Side-chain choices for an antibody Fv against arsenate reductase

An arginine stands out at this site on arsenate reductase from Pseudomonadota, sharing a helix with two glutamates and a leucine. Charged and oily groups therefore lie side by side, with several loops completing the surface.

The target sequence: MSVVLYHNPKCSTSRNALALLREQGVEPTVVEYLKTGWDRETLERLASRTGLGLSGLLRKKEADAKALLDAGADDEAILAAAIAQPILIERPIVETDKGAVIGRPVERVLEVL

The starting antibody Fv: VH: QVQLQESGPGLVKPSETLSLTCTVSGFSVSPHPLHWVRQAPGKGLEWLGVIWTVGKTKYNTPFTSRLTISVDTSKNQFSLKLSSVTAADTAVYYCARLHQGALDHWGQGTLVTVSS VL: EIVLTQSPDFQSVTPKEKVTITCRASQSIDNDLHWYQQKPDQSPKLLIKHASILQSGIPSRFSGSGSGTDFTLTINSLEAEDAATYYCQQSEQIVLTFGQGTKLEIK

The predicted pose of the binder on its target:
């Protein structure tokens, strides 16, 4: 099973997701998205596979993400903003061949294993 | 498509164990968590617990001492056992599949009556 | 535990009119709110997930809105077959909770 964790090591929930995956005997491919950035294809795939849409991937605790939500920004505006500021996307995200999930609460990661 | 069907005795005596099976067809049991929900006559929906594909479980707090949920992947079957039942446990019991936070497939439900 | 409070508990409604049902969460659940329809002697049926995403096969007269703590299910131009009990459910936490239900009856 291919498992990707979109990870922020400074985030406790993201570290807990990594620990939970390892507890299940899974060593994920770790993507530190704040270093690599996002591309359009990845964000569109995650929006679809989580079932949340692009707006559902936004991290509401970030002021610029909340502003996009409050303004009713369309997908193109959300994509442009997230590519310019990767922090705007919620973490952790776990993607497997079964789907994708935002690990909040962290046990939600188990849904795609 | 995906189908879920509950089965088990419709009548259980007080203090005994209620035991139900949920049979899954259309998909293997492994892709999605299986939840149990019940509904007392004339009342709302009450979540009992979940089992994930990896075998971990989580139970609603009032049931942690009485409830066991398990899976037999070779038979595509999930089981619910609720021990020490009383009349308050009389309900229709549903199994349901969670996908992306929502229970998108439900069994037809089975009524279990707890009575002497 | 997240408590979901629906309003109203019961509503007698006229066909073709607009109906709104509300669900209020005791704390923010972002958009992790889902709506179900349950007709007598039937299991619940998922109508809307994540506050606003209409499920396949559900008539377009159903819509959902809201985020945070306040959510609304809307039926535009009610039909007789929409008489049912409606439940909201949150998945912000692993322990799922449901609203107490809203029963719609046709006048």
């Amino acid at each position: 099973m291919s498992v990707v964790l979109y990870h922020n090591p400074k985030c406790s929930t993201s570290r807990n997701a990594l620990a939970l995956l390892r507890e299940q005997g899974v060593e994920p491919t770790v993507v530190e998205y704040l270093k690599t950035g996002w591309d359009r294809e990845t964000l569109e795939r995650l929006a679809s596979r989580t079932g949340l849409g692009l707006s559902g991937l936004l991290r509401k605790k970030e002021a610029d993400a909340k502003a996009l939500l409050d303004a009713g920004a369309d997908d193109e505006a959300i994509l442009a903003a997230a590519i310019a500021q990767p922090i705007l996307i919620e973490r952790p995200i776990v993607e497997t061949d079964k789907g994708a999930v935002i690990g909040r609460p962290v046990e939600r990661v188990l849904e795609v294993l | 498509q995906v189908q879920l069907q509950e089965s088990g005795p419709g009548l259980v005596k007080p203090s005994e164990t209620l035991s139900l099976t949920c049979t899954v067809s259309g998909f293997s049991v492994s892709p999605h968590p299986l939840h149990w929900v019940r509904q007392a006559p004339g009342k709302g929906l009450e979540w009992l617990g979940v089992i994930w594909t990896v075998g971990k479980t989580k139970y609603n707090t009032p049931f942690t001492s009485r409830l066991t949920i398990s899976v037999d992947t070779s038979k595509n079957q999930f089981s619910l056992k609720l021990s020490s039942v009383t009349a308050a446990d009389t309900a229709v019991y549903y199994c349901a599949r969670l996908h992306q936070g929502a229970l998108d497939h439900w069994g037809q439900g089975t009524l279990v009556t707890v009575s002497s | 535990e997240i408590v979901l409070t629906q309003s109203p508990d019961f509503q007698s409604v006229t066909p073709k009119e607009k109906v709104t049902i509300t669900c209020r969460a005791s704390q923010s659940i972002d958009n992790d709110l889902h709506w179900y329809q349950q007709k007598p002697d039937q299991s619940p049926k998922l109508l809307i997930k994540h506050a606003s995403i209409l499920q396949s096969g559900i008539p377009s007269r159903f819509s959902g809105s809201g985020s945070g703590t306040d959510f609304t299910l809307t039926i535009n131009s009610l039909e007789a077959e929409d008489a049912a009990t409606y439940y909201c459910q949150q998945s912000e936490q692993i322990v799922l909770t449901f609203g107490q239900g809203t029963k719609l009856e046709i006048k």

All structures and outcomes here were computed by prediction, and none was confirmed by experiment. Numbering is sequential along each chain. Each trial was made from, and compared with, the best design so far, called the reference.

The first trial, light-chain p.Asp32Trp, scored below the reference. This CDR-L1 aspartate had formed a salt bridge with target Arg108, the arginine on that helix, and the variant had no reliable predicted pose. A bulky indole may have been hard to accommodate beside the arginine.

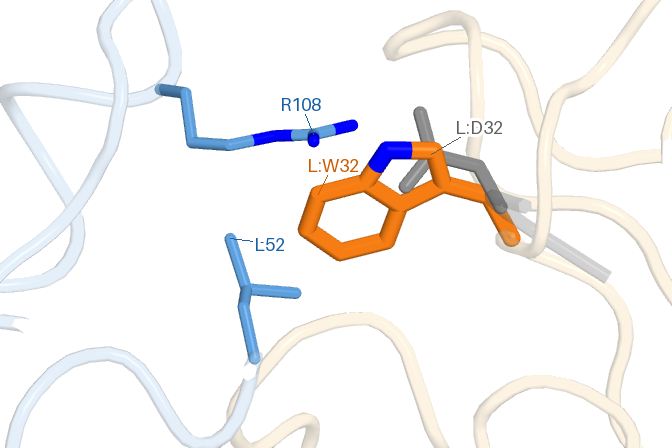
Light-chain p.Asp32Trp, with the old side chain in gray, the new one in orange, and target Leu52 and Arg108 in blue. In every panel, a dashed line is a polar contact in that particular model; a bond that most other predictions lack is treated as absent in the text.

Light-chain p.Ser91His, in CDR-L3, also scored below the reference. The serine had hydrogen-bonded to target Arg108 through its backbone, whereas the histidine variant could not be placed with confidence. Histidine has the same backbone groups, so its ring perhaps crowded the approach to the arginine.

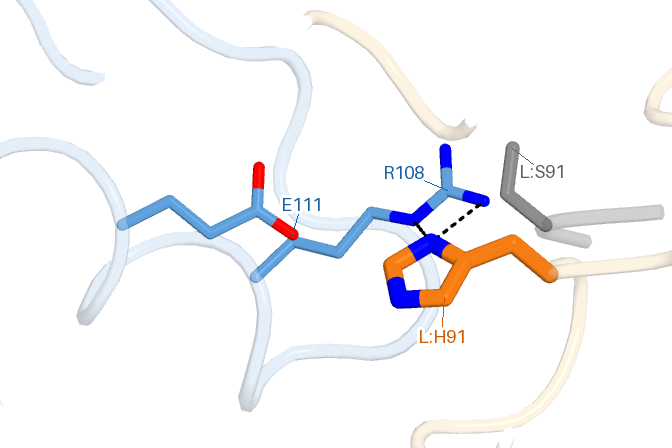
Light-chain p.Ser91His beside target Arg108 and Glu111.

With heavy-chain p.Lys56Arg, the design came in below the reference. This CDR-H2 lysine had rested against target Leu110, and the arginine's position was uncertain. Since the charge was unchanged, shape may have mattered: a flat guanidinium group could suit that spot less well than a slender lysine.

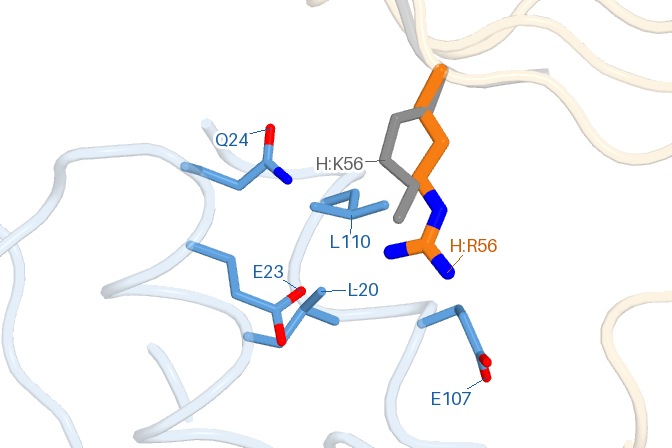
Heavy-chain p.Lys56Arg near target Leu20, Gln24, Glu107 and Leu110.

The CDR-H2 pair, heavy-chain p.Thr53Asp + p.Val54Tyr, scored below the reference. Both original residues had met target Leu113, the threonine bonding to its backbone and the valine packing against it. No dependable pose emerged afterward. The added charge, the added bulk or both could have been responsible.

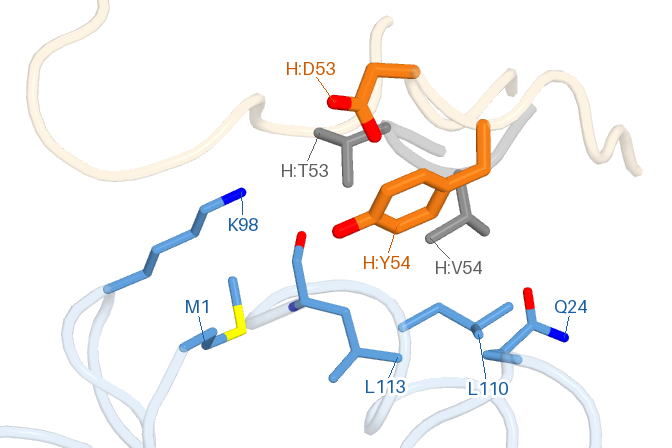
Heavy-chain p.Thr53Asp + p.Val54Tyr laid onto the reference pose, near target Lys98, Leu110 and Leu113.

Heavy-chain p.Pro33Lys put the design below the reference. The CDR-H1 proline had lain against target Glu111. Lysine could in principle pair with that glutamate, but the prediction settled on no clear arrangement. The proline's compact ring may have helped hold the loop in shape.

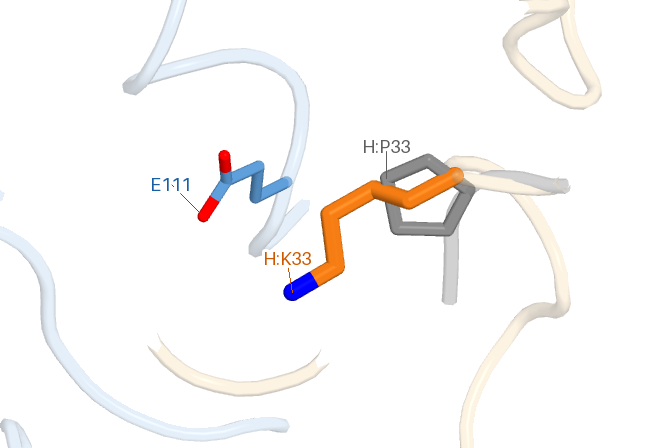
Heavy-chain p.Pro33Lys overlaid on the reference pose, with target Glu111.

Next came light-chain p.Asp30Tyr, which scored below the reference. The CDR-L1 aspartate had touched target Lys60, while the tyrosine had no trustworthy contacts. A small acid was plausibly a better neighbor for that positive charge than a large neutral ring.

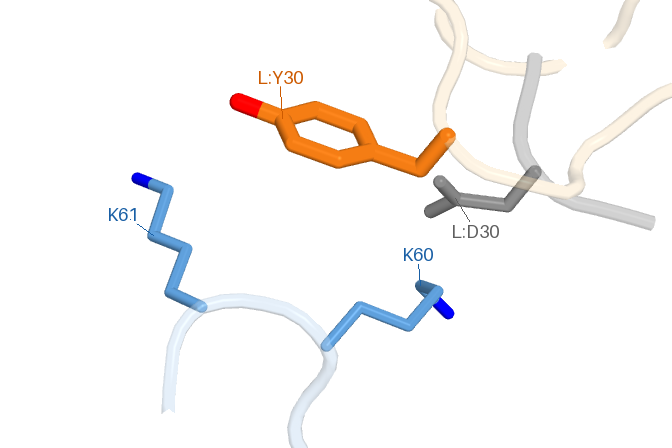
Light-chain p.Asp30Tyr with target Lys60 and Lys61.

Light-chain p.Ser91Glu landed below the reference. An acid near target Arg108 might seem attractive, but the serine's backbone hydrogen bond gave way to an uncertain pose. As with histidine, there may have been too little room.

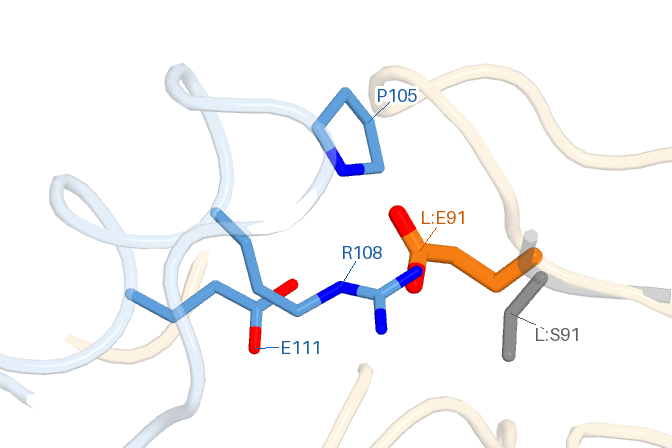
Light-chain p.Ser91Glu laid onto the reference pose, near target Pro105, Arg108 and Glu111.

In CDR-H3, heavy-chain p.Gln100Asp scored below the reference. The glutamine had hydrogen-bonded to the backbone of target Arg49 and Thr50 and leaned on Thr50. The variant's contacts were unresolved, but aspartate is shorter and cannot donate hydrogen bonds as an amide does, which probably suited this loop poorly.

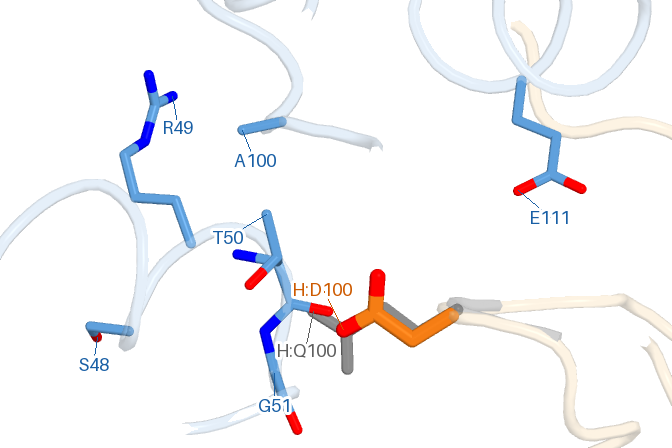
Heavy-chain p.Gln100Asp overlaid on the reference pose, beside target Ser48, Arg49, Thr50 and Gly51.

Light-chain p.Ser91Asp fell below the reference as well. No credible pose replaced the one with the backbone bond to target Arg108. Histidine and both acids had now fared worse than serine, suggesting a preference for a small, uncharged residue.

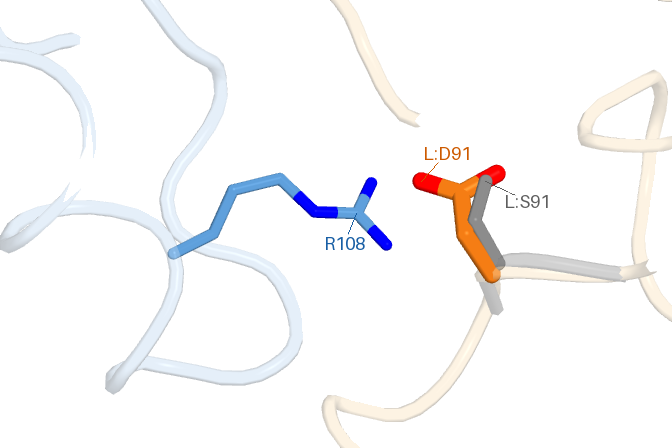
Light-chain p.Ser91Asp laid onto the reference pose, with target Arg108.

The trial of heavy-chain p.Gln100Leu ended below the reference. Leucine kept roughly the glutamine's bulk but offered no side-chain hydrogen bonds to target Arg49 and Thr50, and its placement was uncertain. Together with the aspartate result, this pointed to the value of a long, neutral, polar side chain.

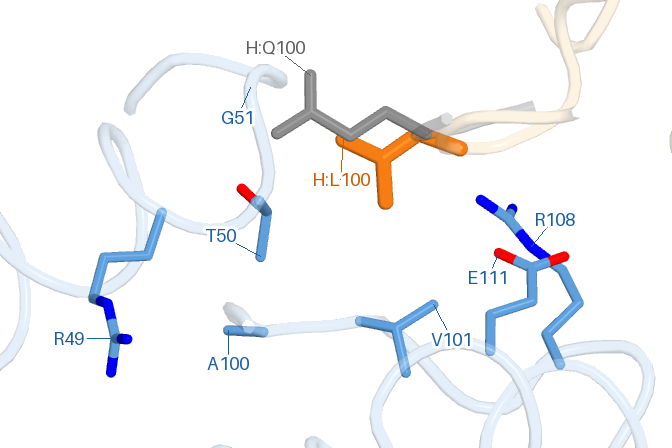
Heavy-chain p.Gln100Leu near target Arg49, Thr50 and Gly51.

Heavy-chain p.Trp52Tyr scored above the reference and was carried forward. The CDR-H2 tryptophan had covered target Glu107, Leu110 and Glu111, and tyrosine kept the latter two contacts. Elsewhere, the backbone of heavy-chain Pro31 gained a hydrogen bond to target Lys98. Heavy-chain His99 bonded to the backbone of target Arg49 and settled against target Thr50, while heavy-chain Gln100 lost its hold on that threonine. The smaller ring may have let the neighboring loops seat differently.

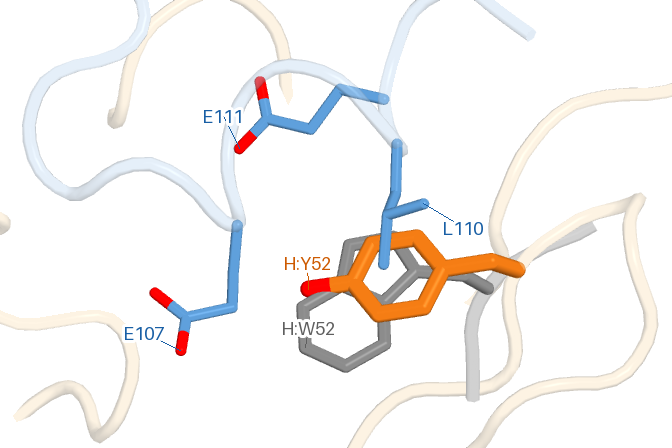
Heavy-chain p.Trp52Tyr with target Glu107, Leu110 and Glu111.

Light-chain p.Asp30Leu + p.Gln93Tyr scored far below this new reference. There the aspartate had formed a salt bridge with target Lys60, while the CDR-L3 glutamine only grazed target Pro105. The variant could not be positioned reliably. Losing the charge pair was a plausible cause, although the trial did not separate the two mutations.

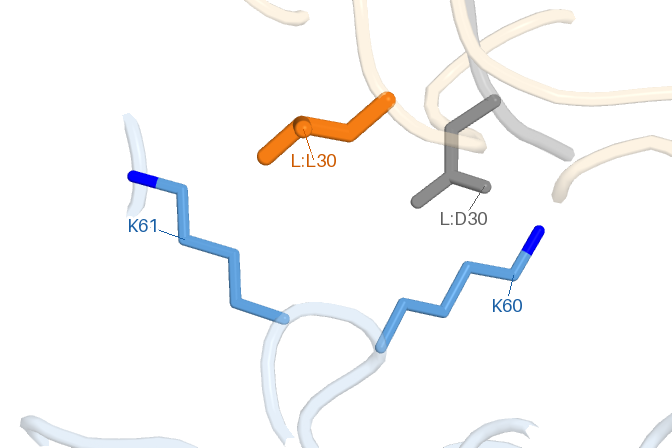
Light-chain p.Asp30Leu beside target Lys60 and Lys61.

With heavy-chain p.Pro31Asp, the design scored far above the reference and replaced it. The proline's backbone had bonded to target Lys98. The aspartate only brushed that lysine, and the backbone of heavy-chain Ser30 took up the bond. Heavy-chain Gln100 bonded to the backbone of target Ser48 and returned to target Thr50 while leaving target Leu52, and heavy-chain His99 lost its contacts with target Arg49 and Thr50. A freer CDR-H1 backbone or a negative charge near the lysine may have helped, but the aspartate's slight contact did not explain so large a gain.

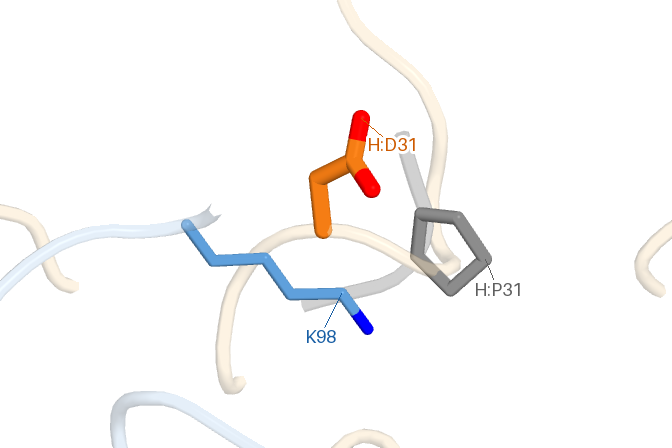
Heavy-chain p.Pro31Asp with target Lys98.

Light-chain p.Asp32Glu scored about level with the reference and was not kept. Both acids formed a salt bridge with target Arg108, so the extra methylene was apparently tolerated without adding anything.

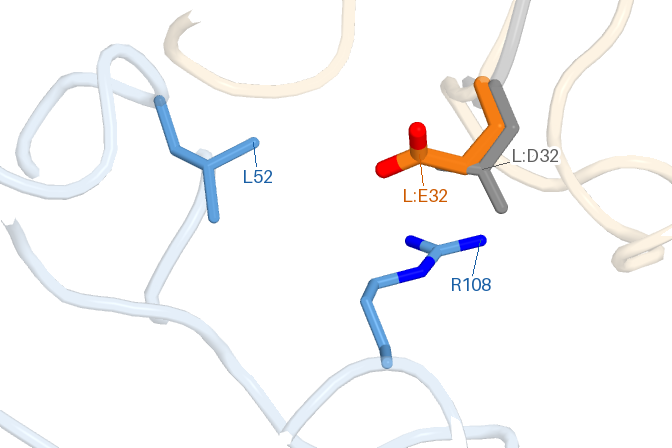
Light-chain p.Asp32Glu near target Leu52 and Arg108.

Heavy-chain p.Leu98Lys came out below the reference. The CDR-H3 leucine had packed against target Glu111, and lysine kept that contact while adding a salt bridge to it. The new pair may not have repaid the cost of stripping water from the charged groups.

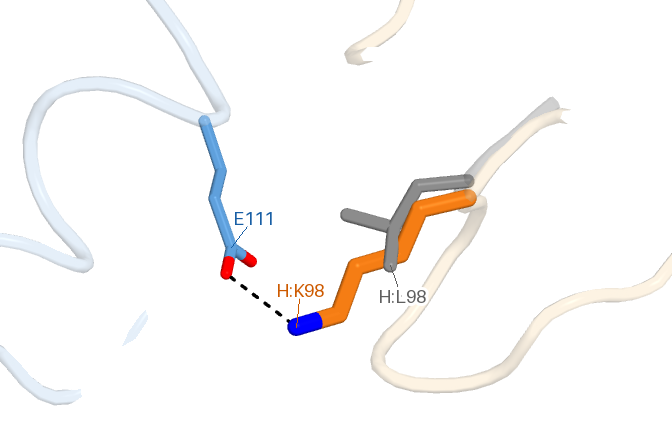
Heavy-chain p.Leu98Lys beside target Glu111.

The combination of heavy-chain p.Gly101Ser + light-chain p.Asp32Ala scored above the reference, and both mutations were kept. The CDR-H3 glycine had scarcely reached target Glu111, whereas serine hydrogen-bonded to both target Arg108 and Glu111. The alanine gave up the aspartate's salt bridge to Arg108 and made no consistent contact. The new bonds may have outweighed that loss, but neither mutation was tested alone.

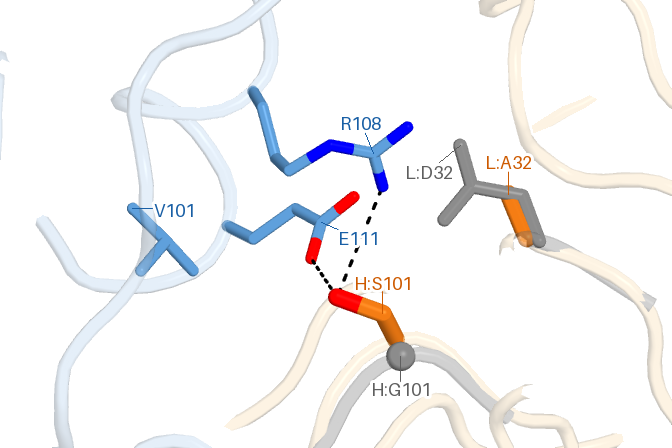
Heavy-chain p.Gly101Ser + light-chain p.Asp32Ala with target Val101, Arg108 and Glu111.

Heavy-chain p.Asp31Ile dropped the design far below the reference. The aspartate had made only glancing contact with target Lys98, yet the isoleucine variant had no convincing pose. A branched hydrophobic residue may have suited the loop's shape or its charged surroundings poorly.

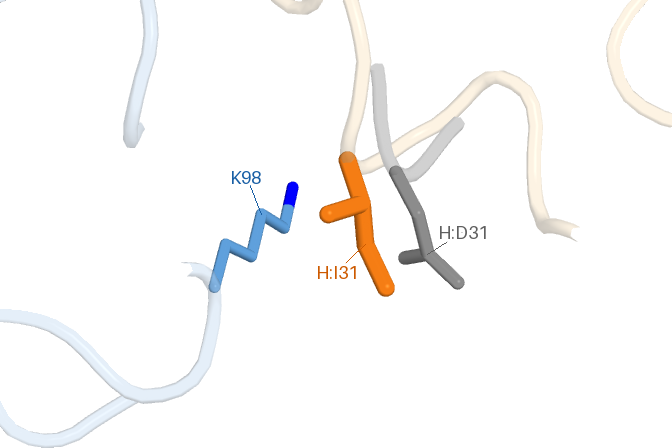
Heavy-chain p.Asp31Ile overlaid on the reference pose, with target Lys98.

Heavy-chain p.Asp31Val + p.Tyr52Arg likewise scored far below the reference. The aspartate had sat near target Lys98 and the tyrosine against target Leu110 and Glu111, and neither replacement could be placed with confidence. Valine resembles isoleucine, and arginine removed an aromatic ring, so either could have contributed.

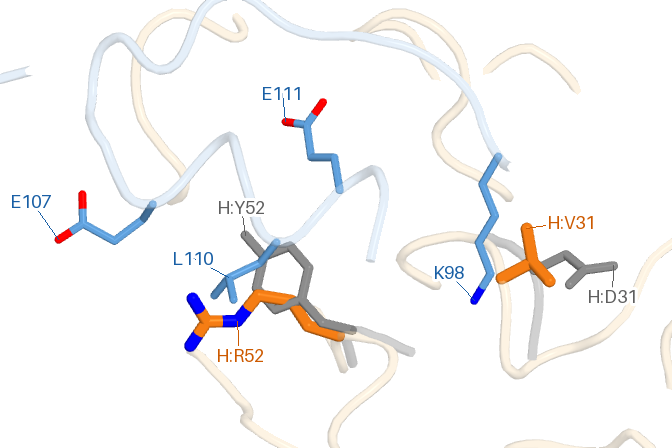
Heavy-chain p.Asp31Val + p.Tyr52Arg laid onto the reference pose, near target Lys98, Glu107, Leu110 and Glu111.

The best design overall carried heavy-chain p.Pro31Asp + p.Trp52Tyr + p.Gly101Ser together with light-chain p.Asp32Ala. It scored far above the start, and its interface was predicted with confidence.

Its sequence: VH: QVQLQESGPGLVKPSETLSLTCTVSGFSVSDHPLHWVRQAPGKGLEWLGVIYTVGKTKYNTPFTSRLTISVDTSKNQFSLKLSSVTAADTAVYYCARLHQSALDHWGQGTLVTVSS VL: EIVLTQSPDFQSVTPKEKVTITCRASQSIDNALHWYQQKPDQSPKLLIKHASILQSGIPSRFSGSGSGTDFTLTINSLEAEDAATYYCQQSEQIVLTFGQGTKLEIK

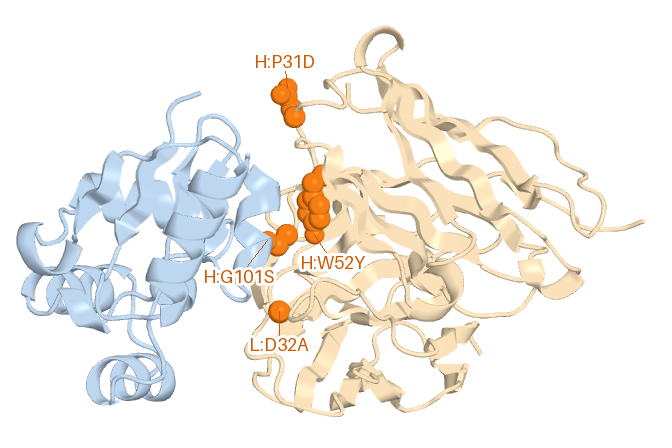
The final complex, with the target in pale blue, the binder in pale orange and the side chains that differ from the start as orange spheres.

For this target, the predictions favored small polar residues around Arg108 and Glu111: heavy-chain Ser101 bonded to both, and light-chain Ser91 reached the arginine through its backbone. Uncharged side chains supplied the surrounding packing. Heavy-chain Tyr52, preferred over tryptophan, met target Leu110 and Glu111, heavy-chain Pro33 and Leu98 lay against that glutamate, and light-chain Ile94 covered target Pro105 and Glu107.

Away from that helix, the favored design had an amide at heavy-chain Gln100 for the target's Ser48 to Gly51 stretch, an acid at light-chain Asp30 for target Lys60, and another at heavy-chain Asp31 near target Lys98. Heavy-chain Thr53 and Val54 held target Leu113, while light-chain His50 and Ile53, which were never varied, rested on target Leu52.

The predictions disfavored large rings at light-chain positions 30, 32 and 91, acids at light-chain 91 and heavy-chain 100, branched hydrophobic residues at heavy-chain 31 and 100, and arginine at heavy-chain 56. Charge matching alone was a poor guide to predicted binding: lysines placed near target Glu111 scored below the reference, and the best design did without the original salt bridge to target Arg108.